Designing a nanobody against a DUF596 domain-containing protein

The target is a DUF596 domain-containing protein from Enterobacterales: MLTNEEYKEITGAAELQALDSLWAYSIPDNRSPENFSFSERKEVFFYLLEKLLQEGRIRLAKNGVFLEGKLKEQVEMLRSRFPKNEIEMNDGAWFFYDRCPGGAVWFLPGRPPEWT

The starting nanobody, numbered sequentially along its chain, is: QVQLVESGGGLVQAGGSLRLSCAASGFTGTISAMAWYRQAPGKEREWVAAINPLSGDTRYADSVKGRFTISRDNAKNTVYLQMNSLKPEDTAVYYCNVWEIDEYVEIYQYWGQGTQVTVSA

Predicted structure:
């Protein structure tokens, strides 16, 4: 679980960027990378993703088409296909592969949607 | 039925202050953003400020930074715009804008009818 301050810092840094940036920031500053497992990082990533979706800051889309289904179903689609380890994640490149079901589209008042 | 009720507009001299309010009601989903826009005669509607009602994060157009403050009262689903150091170029109809997100992550936008702000030289 992240603090509100951690959430704001991470999602502010990831704003308007693709999901590989959110993945990169899914290690809180107060934790050592060597003591933070892939599985723990995955749970932080999904916590952030779910909150961003709940807050309406992003939607998920693939090939110009928004994902269908309820929020939890969309999250589960991504979770079920998620890499099992860092090798499959390939430093975040996985988010751009066909196997990834969706990427981020950012929605902020005052500007058009930002497709990543 | 969704309703947005704006208030607080009026006539004020340059250098003065006004506080706008927008009370939102009738939403069944999550309010995901609250914002103020304005439209001066003969100009396009422009964004002024926004607040994320969950995080409290705020954003401002460059033309109003340091003079305007957006805030909210989540218990009342009300957003405010405190306008200080007003200038004649702030004269416009001010519109409340509220975003609602449903369980399918669909975003719906709602607009108030507007409140007039007039700043005399």
């Amino acid at each position: 679980m992240l603090t509100n301050e951690e959430y704001k810092e991470i999602t502010g840094a990831a704003e308007l960027q693709a999901l590989d940036s959110l993945w990169a920031y899914s290690i809180p500053d107060n934790r050592s990378p060597e003591n933070f497992s892939f599985s723990e990082r995955k749970e932080v990533f999904f916590y952030l993703l779910e909150k961003l979706l709940q807050e309406g800051r992003i939607r998920l889309a693939k090939n110009g088409v928004f994902l269908e289904g309820k929020l939890k179903e969309q999250v589960e689609m991504l979770r079920s296909r998620f890499p099992k380890n860092e090798i499959e994640m390939n430093d975040g490149a996985w988010f751009f592969y066909d196997r990834c079901p969706g990427g981020a589209v950012w929605f902020l008042p005052g500007r058009p949607p930002e497709w990543t | 039925q969704v309703q947005l009720v704006e208030s607080g507009g009026g006539l004020v001299q340059a250098g003065g202050s006004l506080r706008l309010s927008c009370a939102a009601s009738g939403f069944t989903g999550t309010i995901s953003a609250m914002a103020w826009y304005r439209q001066a005669p003969g100009k396009e509607r422009e964004w002024v400020a926004a607040i994320n009602p969950l995080s409290g994060d705020t954003r401002y157009a460059d033309s109003v930074k340091g003079r305007f403050t957006i805030s909210r009262d989540n218990a009342k689903n009300t957003v405010y715009l405190q306008m200080n150091s007003l200038k004649p170029e702030d004269t416009a109809v001010y519109y409340c804008n509220v975003w609602e997100i449903d369980e399918y992550v669909e975003i719906y936008q709602y607009w108030g009818q507007g409140t007039q702000v007039t700043v005399s030289a």

Every structure and every effect on binding here is a computed prediction, not a measurement.

Round 1. Q: With asparagine in place of Gly29 and leucine in place of Ile101, is the binder predicted to bind more tightly or more loosely? A: More tightly, and both replacements are kept. Position 29 has no lasting target contact either way. In CDR3, Ile101 rested on target Gly56, while leucine, branching farther from the backbone, also reaches Gln54. Binder Arg59 gains a salt bridge to target Glu15 but nears the like-charged Arg57 and loses a hydrogen bond to Pro109. Binder Asp57 loses its salt bridge to target Lys8. Leucine's reach may help, though neither replacement is tested alone.

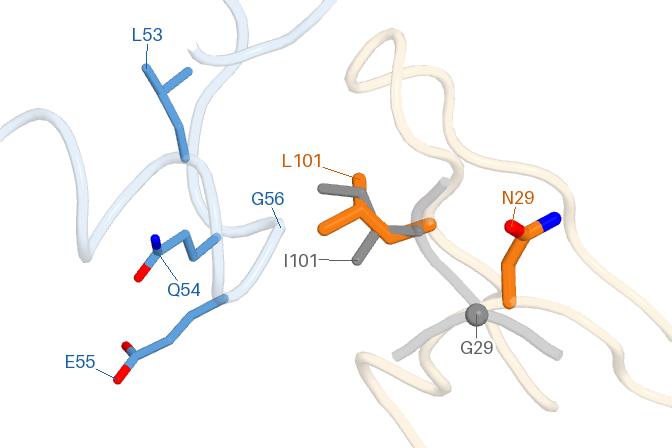
Leu101 and Asn29 with target Leu53 to Gly56, showing old side chains in gray, new ones in orange and target residues in blue. Here and below, any dashes link polar atoms that lie close in one sampled model; some don't hold up in repeat predictions, and the text doesn't count them.

Round 2. Q: Is the predicted effect of valine in place of Leu101, tyrosine in place of Glu103 and aspartate in place of Tyr104 enhancing, neutral or detrimental? A: Strongly detrimental, with no reliable binding pose. Binder Glu103 lay against target Lys70 and shared a backbone hydrogen bond with Leu71. Binder Tyr104 covered target Gly69 and Lys70, its backbone bonding to Gln74. Aspartate offers no such flat surface and valine has less reach than leucine, so lost packing is a plausible cause.

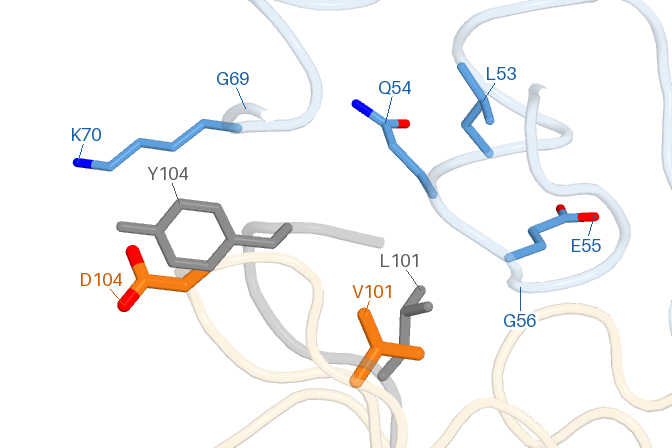
Asp104 and Val101 overlaid on the earlier pose, with target Gln54, Gly56, Gly69 and Lys70.

Round 3. Q: With aspartate in place of Ser32 and tryptophan in place of Tyr104, is the binder expected to attach better? A: No, much less well, and the model cannot place it with confidence. Ser32, in CDR1, only grazed target Glu55 and Gly56. Aspartate may be repelled by that glutamate, or tryptophan may be too broad for the tyrosine's seat on target Gly69 and Lys70.

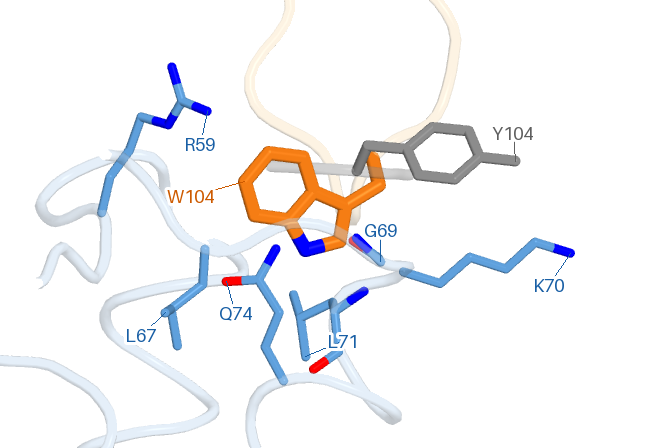
Trp104 overlaid on the earlier pose, with target Gly69, Lys70 and Gln74.

Round 4. Q: Do methionine in place of Leu101 and valine in place of Ile107 tighten or loosen predicted binding? A: They loosen it greatly. Methionine keeps leucine's contacts and adds target Leu53. But Ile107, in CDR3, leaned on target Arg59 and Phe107, and valine, one carbon shorter, holds neither. Binder Tyr104 also loses its bond to target Gln74. These losses probably outweigh the new contact.

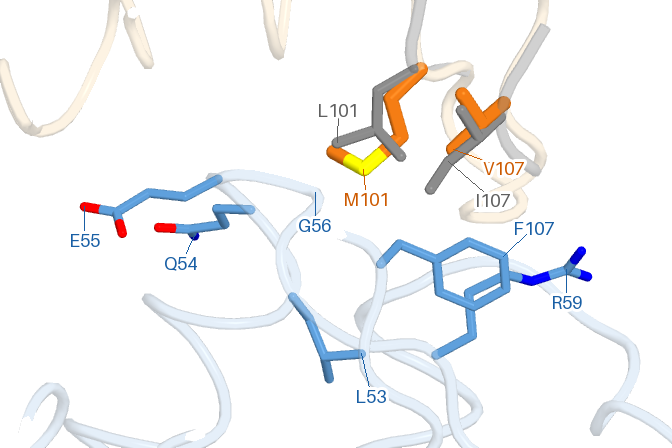
Met101 and Val107 with target Leu53, Gln54, Gly56, Arg59 and Phe107.

Round 5. Q: How would you classify the predicted effect of arginine in place of Ser32, tryptophan in place of Glu103 and tyrosine in place of Val105? A: Severely detrimental, leaving no dependable pose. Binder Val105 nestled against the target's helical Leu53 and Leu71, its backbone bonded to Arg59 on a strand. All three new side chains are much larger, so crowding may be the trouble.

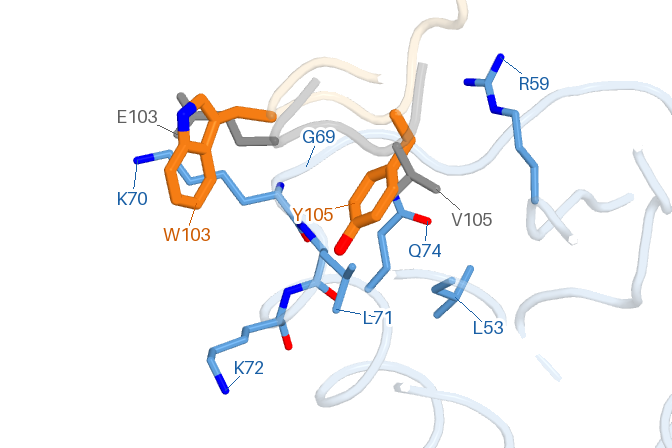
Tyr105 and Trp103 overlaid on the earlier pose, with target Leu53, Arg59, Lys70 and Leu71.

Round 6. Q: Does the modelled attachment improve with tyrosine in place of Ser32, tryptophan in place of Glu103 and tyrosine in place of Ile107? A: No, it is far poorer, and the pose is uncertain. Rings may not fit where serine brushed target Glu55 and isoleucine met target Phe107. Tryptophan also removes a negative charge beside target Lys70.

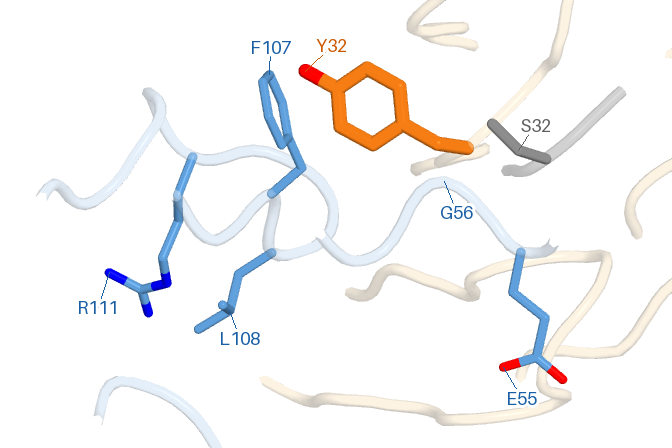
Tyr32 with target Glu55, Gly56 and Phe107.

Round 7. Q: Is tighter or looser binding predicted with threonine in place of Glu103, lysine in place of Glu106 and valine in place of Ile107? A: Far looser, with no convincing pose. The binder's glutamates lay against target Lys70 and Arg59, respectively, so the charges look less well matched. Yet valine also featured in round 4, and its shorter reach toward target Phe107 could matter as much.

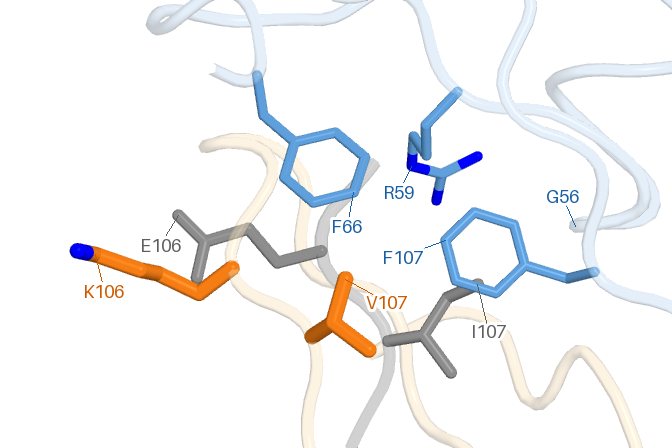
Val107 and Lys106 with target Arg59 and Phe107.

Round 8. Q: Are alanine in place of Ser32, arginine in place of Glu106 and glutamate in place of Gln109 predicted to be enhancing, neutral or detrimental? A: Enhancing, and all three join the best design so far. Alanine, like serine, just skims target Glu55 and Gly56. Binder Arg106 has less contact with target Arg59 than glutamate had, and position 109 still makes no stable contact. The contacts do not explain the gain, but they show that position 106 need not be acidic.

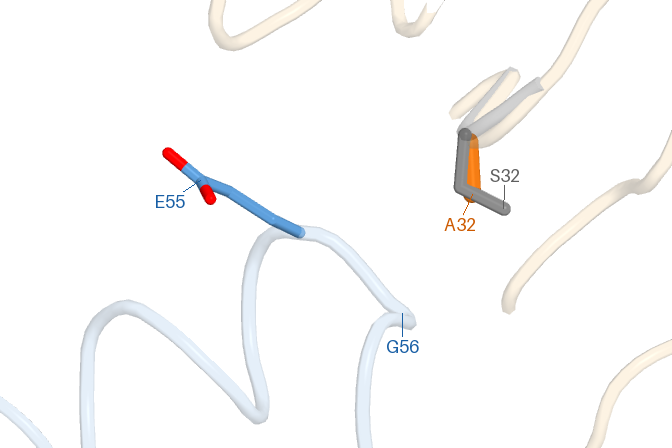
Ala32 with target Glu55 and Gly56.

Round 9. Q: Should we expect better attachment with serine in place of Leu101, arginine in place of Tyr104 and phenylalanine in place of Arg106? A: No, much worse, and no trustworthy pose emerges. Binder Arg106 hardly touched the target, so the other replacements are likelier causes. Serine is too short to mimic leucine on target Gln54 and Gly56, and arginine trades a ring for a positive charge beside target Lys70.

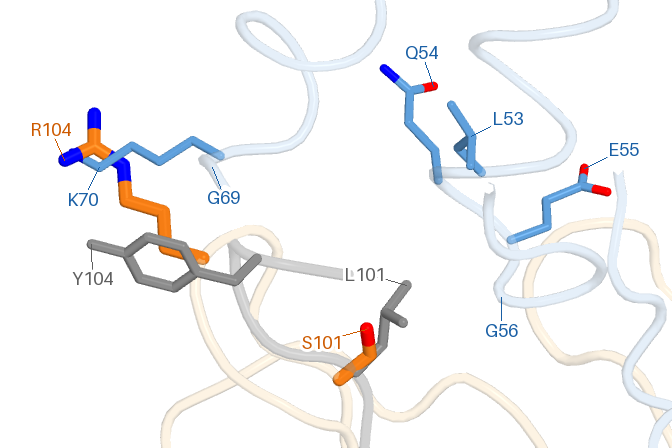
Ser101 and Arg104 overlaid on the earlier pose, with target Gln54, Gly56, Gly69 and Lys70.

Round 10. Q: With tyrosine in place of Ala33, valine in place of Ala50 and leucine in place of Ile107, is the predicted grip tighter or looser? A: Much looser. Tyrosine presses on target Pro109, which Ala33 only brushed, and valine keeps Ala50's contact with it. Leucine retains target Phe107 and adds Gly56. However, binder Trp99 loses target Phe107 and Leu108, and binder Leu54 loses Glu55. The added bulk may push existing contacts apart.

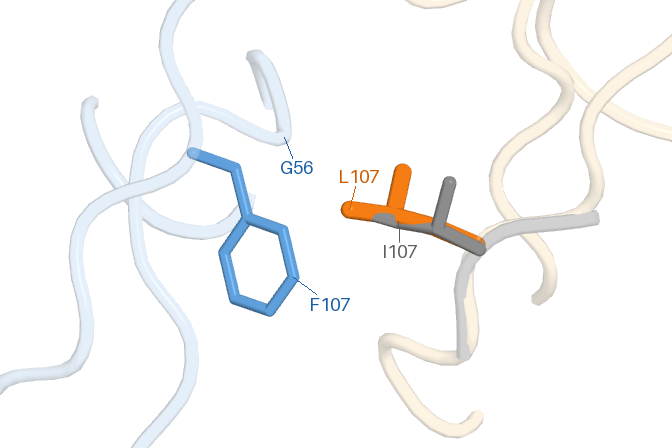
Leu107 with target Gly56 and Phe107.

Round 11. Q: What kind of effect on affinity is predicted for aspartate in place of Ala32 and alanine in place of Leu54? A: A very detrimental one, without a reliable pose. Leu54, in CDR2, lay against target Glu55. Shortening it probably sacrifices that contact, while aspartate again brings a like charge near the same glutamate.

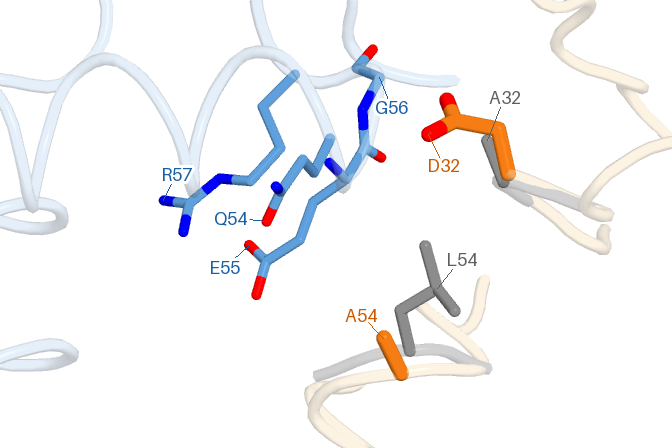
Asp32 and Ala54 overlaid on the earlier pose, with target Glu55 and Gly56.

Round 12. Q: With glycine in place of Ala35 and leucine in place of Arg106, does the binder attach better in the model? A: No, far less well, and its placement is uncertain. The old residues only grazed target Pro109 and Arg59, respectively, so contacts explain little. Glycine's flexibility might unsettle the nanobody's own fold.

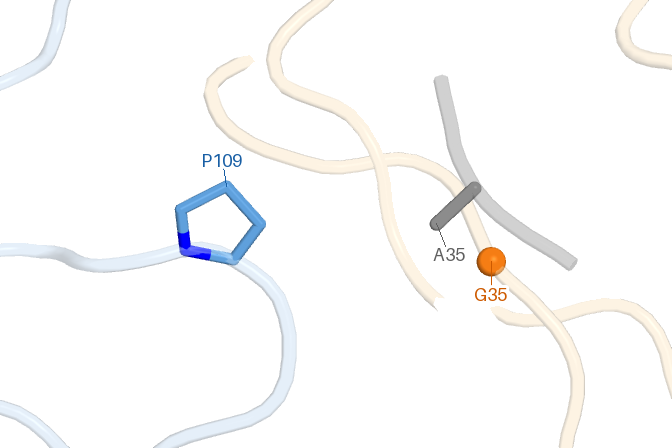
Gly35 with target Pro109.

Round 13. Q: Do serine in place of Ala32, isoleucine in place of Leu54 and proline in place of Val105 make predicted binding tighter or looser? A: Far looser, with no credible pose. Serine served in earlier designs, which points toward the other two. Isoleucine may sit differently on target Glu55. Proline constrains the backbone and lacks an amide hydrogen, which could upset Val105's bond to target Arg59.

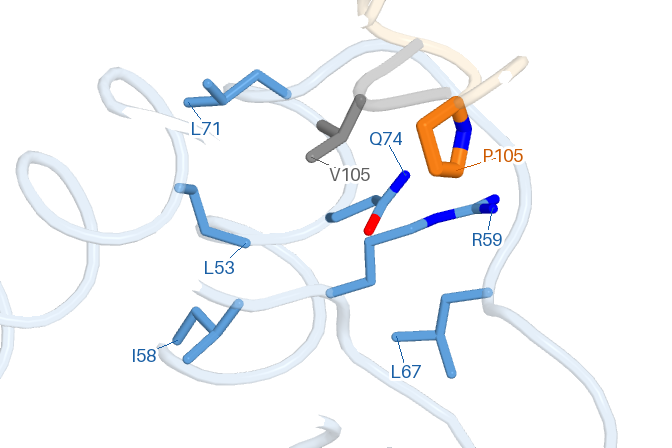
Pro105 overlaid on the earlier pose, with target Leu53, Arg59 and Leu71.

Round 14. Q: Is the computed effect of isoleucine in place of Leu101 and glutamate in place of Arg106 enhancing, neutral or detrimental? A: Detrimental. Both restore starting residues. Isoleucine merely skims target Leu53, Gln54 and Gly56, whereas leucine sat firmly on the last two. Glutamate, like arginine, scarcely meets target Arg59, and binder Asp57 regains contact with Lys8. Looser packing at position 101 is a likely contributor.

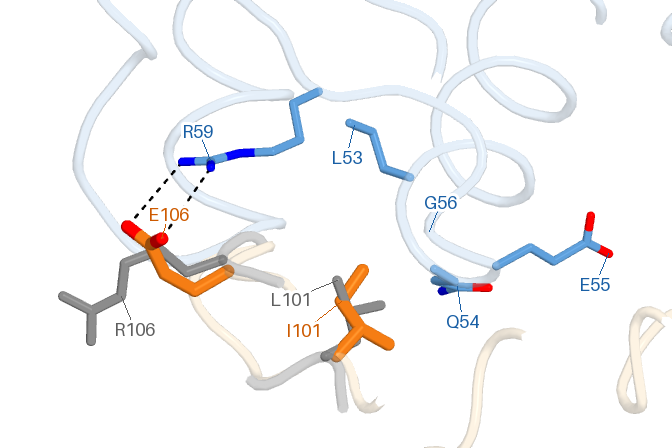
Ile101 and Glu106 with target Gln54, Gly56 and Arg59.

Round 15. Q: Is attachment predicted to improve with serine in place of Ala32, valine in place of Pro53 and glutamine in place of Val105? A: No, it weakens. Serine brushes only target Glu55, and binder position 53 remains without steady contact. Glutamine keeps valine's links to target Arg59 and Leu71 and swaps packing on Leu53 for a hydrogen bond to its backbone. Binder Leu101 loses target Gln54. The new bond may not repay the lost packing.

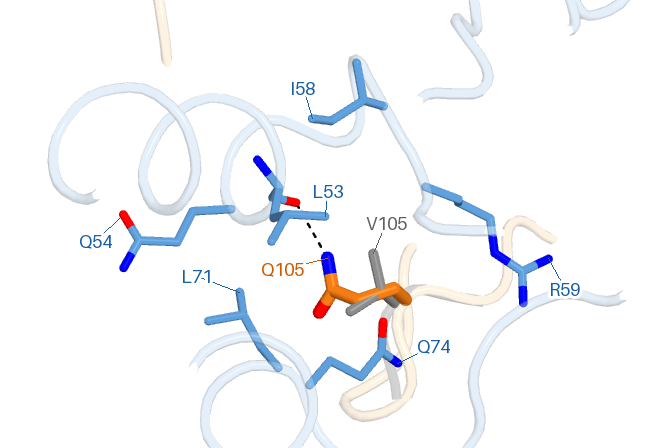
Gln105 with target Leu53, Arg59 and Leu71.

Round 16. Q: With proline in place of Ala32, alanine in place of Ser55 and isoleucine in place of Thr58, is binding expected to be tighter or looser? A: Tighter, and all three are carried forward. Proline settles on target Gly56, which alanine only grazed. Binder Ala55 rests on target Glu55, where serine had glancing contact with Glu55 and Lys8. Binder position 58 has no steady contact before or after. Binder Ile107 regains target Arg59, while Val105 loses Leu53. Compact nonpolar side chains seem to suit this patch, although the credit cannot be divided.

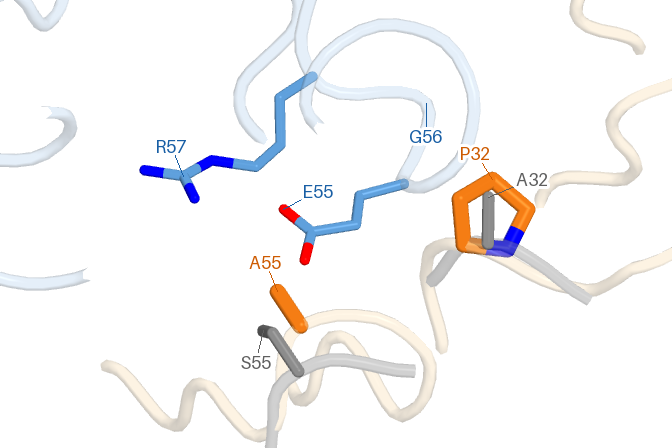
Ala55 and Pro32 with target Glu55, Gly56 and Arg57.

Round 17. Q: How does the predicted affinity respond to phenylalanine in place of Leu54, phenylalanine in place of Leu101 and histidine in place of Tyr104? A: It falls sharply, and the pose is unreliable. Rigid rings may not fit where the leucines met target Gln54, Glu55 and Gly56. Histidine offers target Gly69 and Lys70 a smaller, more polar face than tyrosine did.

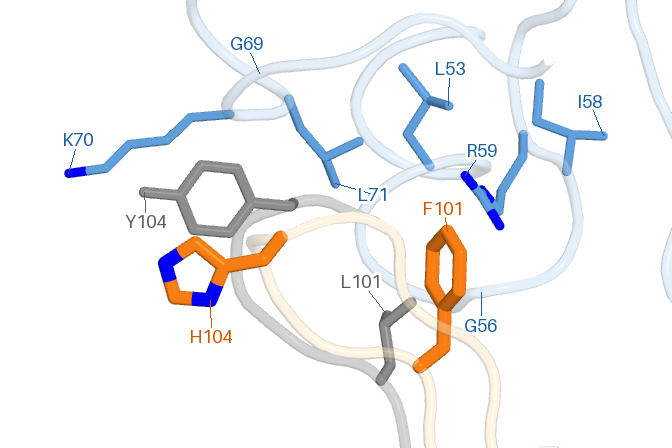
Phe101 and His104 overlaid on the earlier pose, with target Gly56, Gly69 and Lys70.

Round 18. Q: Is the binder predicted to attach better with valine in place of Glu103, glutamine in place of Val105 and serine in place of Ile107? A: No, much less well, and no firm pose is found. Valine removes the acid beside target Lys70, glutamine puts a polar group against Leu71, and serine probably cannot cover Arg59 and Phe107. Glutamine allowed a pose in round 15, so it is unlikely to be the whole cause.

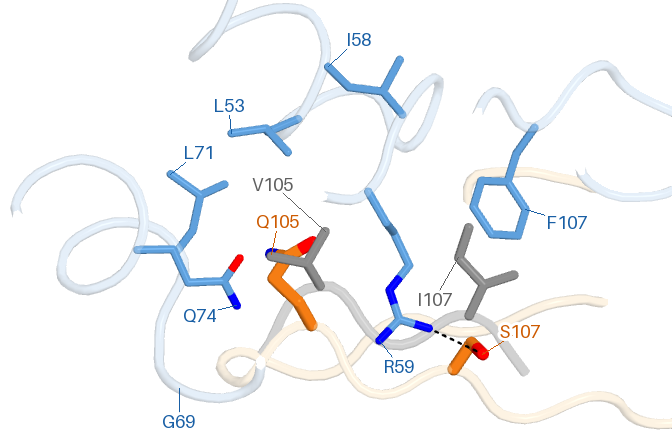
Gln105 and Ser107 overlaid on the earlier pose, with target Arg59, Leu71 and Phe107.

The best design overall comes from round 16: QVQLVESGGGLVQAGGSLRLSCAASGFTNTIPAMAWYRQAPGKEREWVAAINPLAGDIRYADSVKGRFTISRDNAKNTVYLQMNSLKPEDTAVYYCNVWELDEYVRIYEYWGQGTQVTVSA

It carries Asn29, Pro32, Ala55, Ile58, Leu101, Arg106 and Glu109. Its interface is modelled with confidence, and it is predicted to bind far better than the starting nanobody.

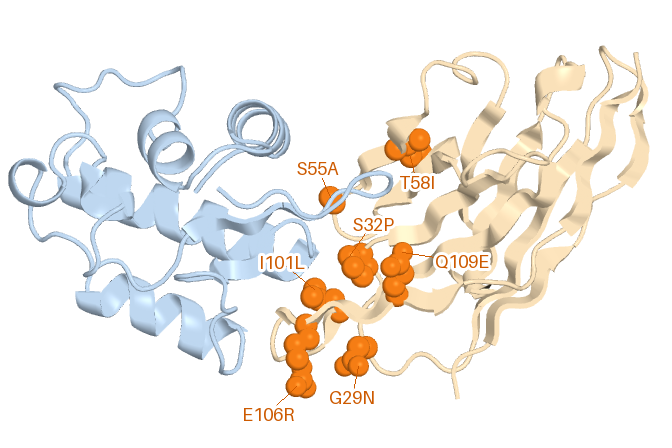
The final complex, with the target in pale blue, the binder in pale orange and side chains that differ from the start as orange spheres.

What does this target want from a binder? Against target Gln54 to Gly56, the predictions favor leucines at binder positions 54 and 101 and compact nonpolar residues at 32 and 55, with binder Asn52 bonding to the backbone of target Glu55. Along target Gly69 to Gln74, they favor the acidic Glu103, the aromatic Tyr104 and the small hydrophobic Val105, whose backbones make hydrogen bonds to target Leu71, Gln74 and Arg59, respectively. Binder Ile107 covers target Arg59 and Phe107. The binder's aromatic Tyr37, Trp47 and Trp99, with the small Ala50, meet the target from Phe107 to Gly110, and binder Arg59 pairs with target Glu15.

Since replacements always came in groups, the cautions are inferences. The predictions disfavor charged or bulky residues at binder position 32, extra bulk around target Pro109, proline or a large ring at binder position 105, and giving up Leu54, Leu101, Glu103, Tyr104 or Ile107, even for a close relative. Above all, they favor new contacts that leave the main packing in place.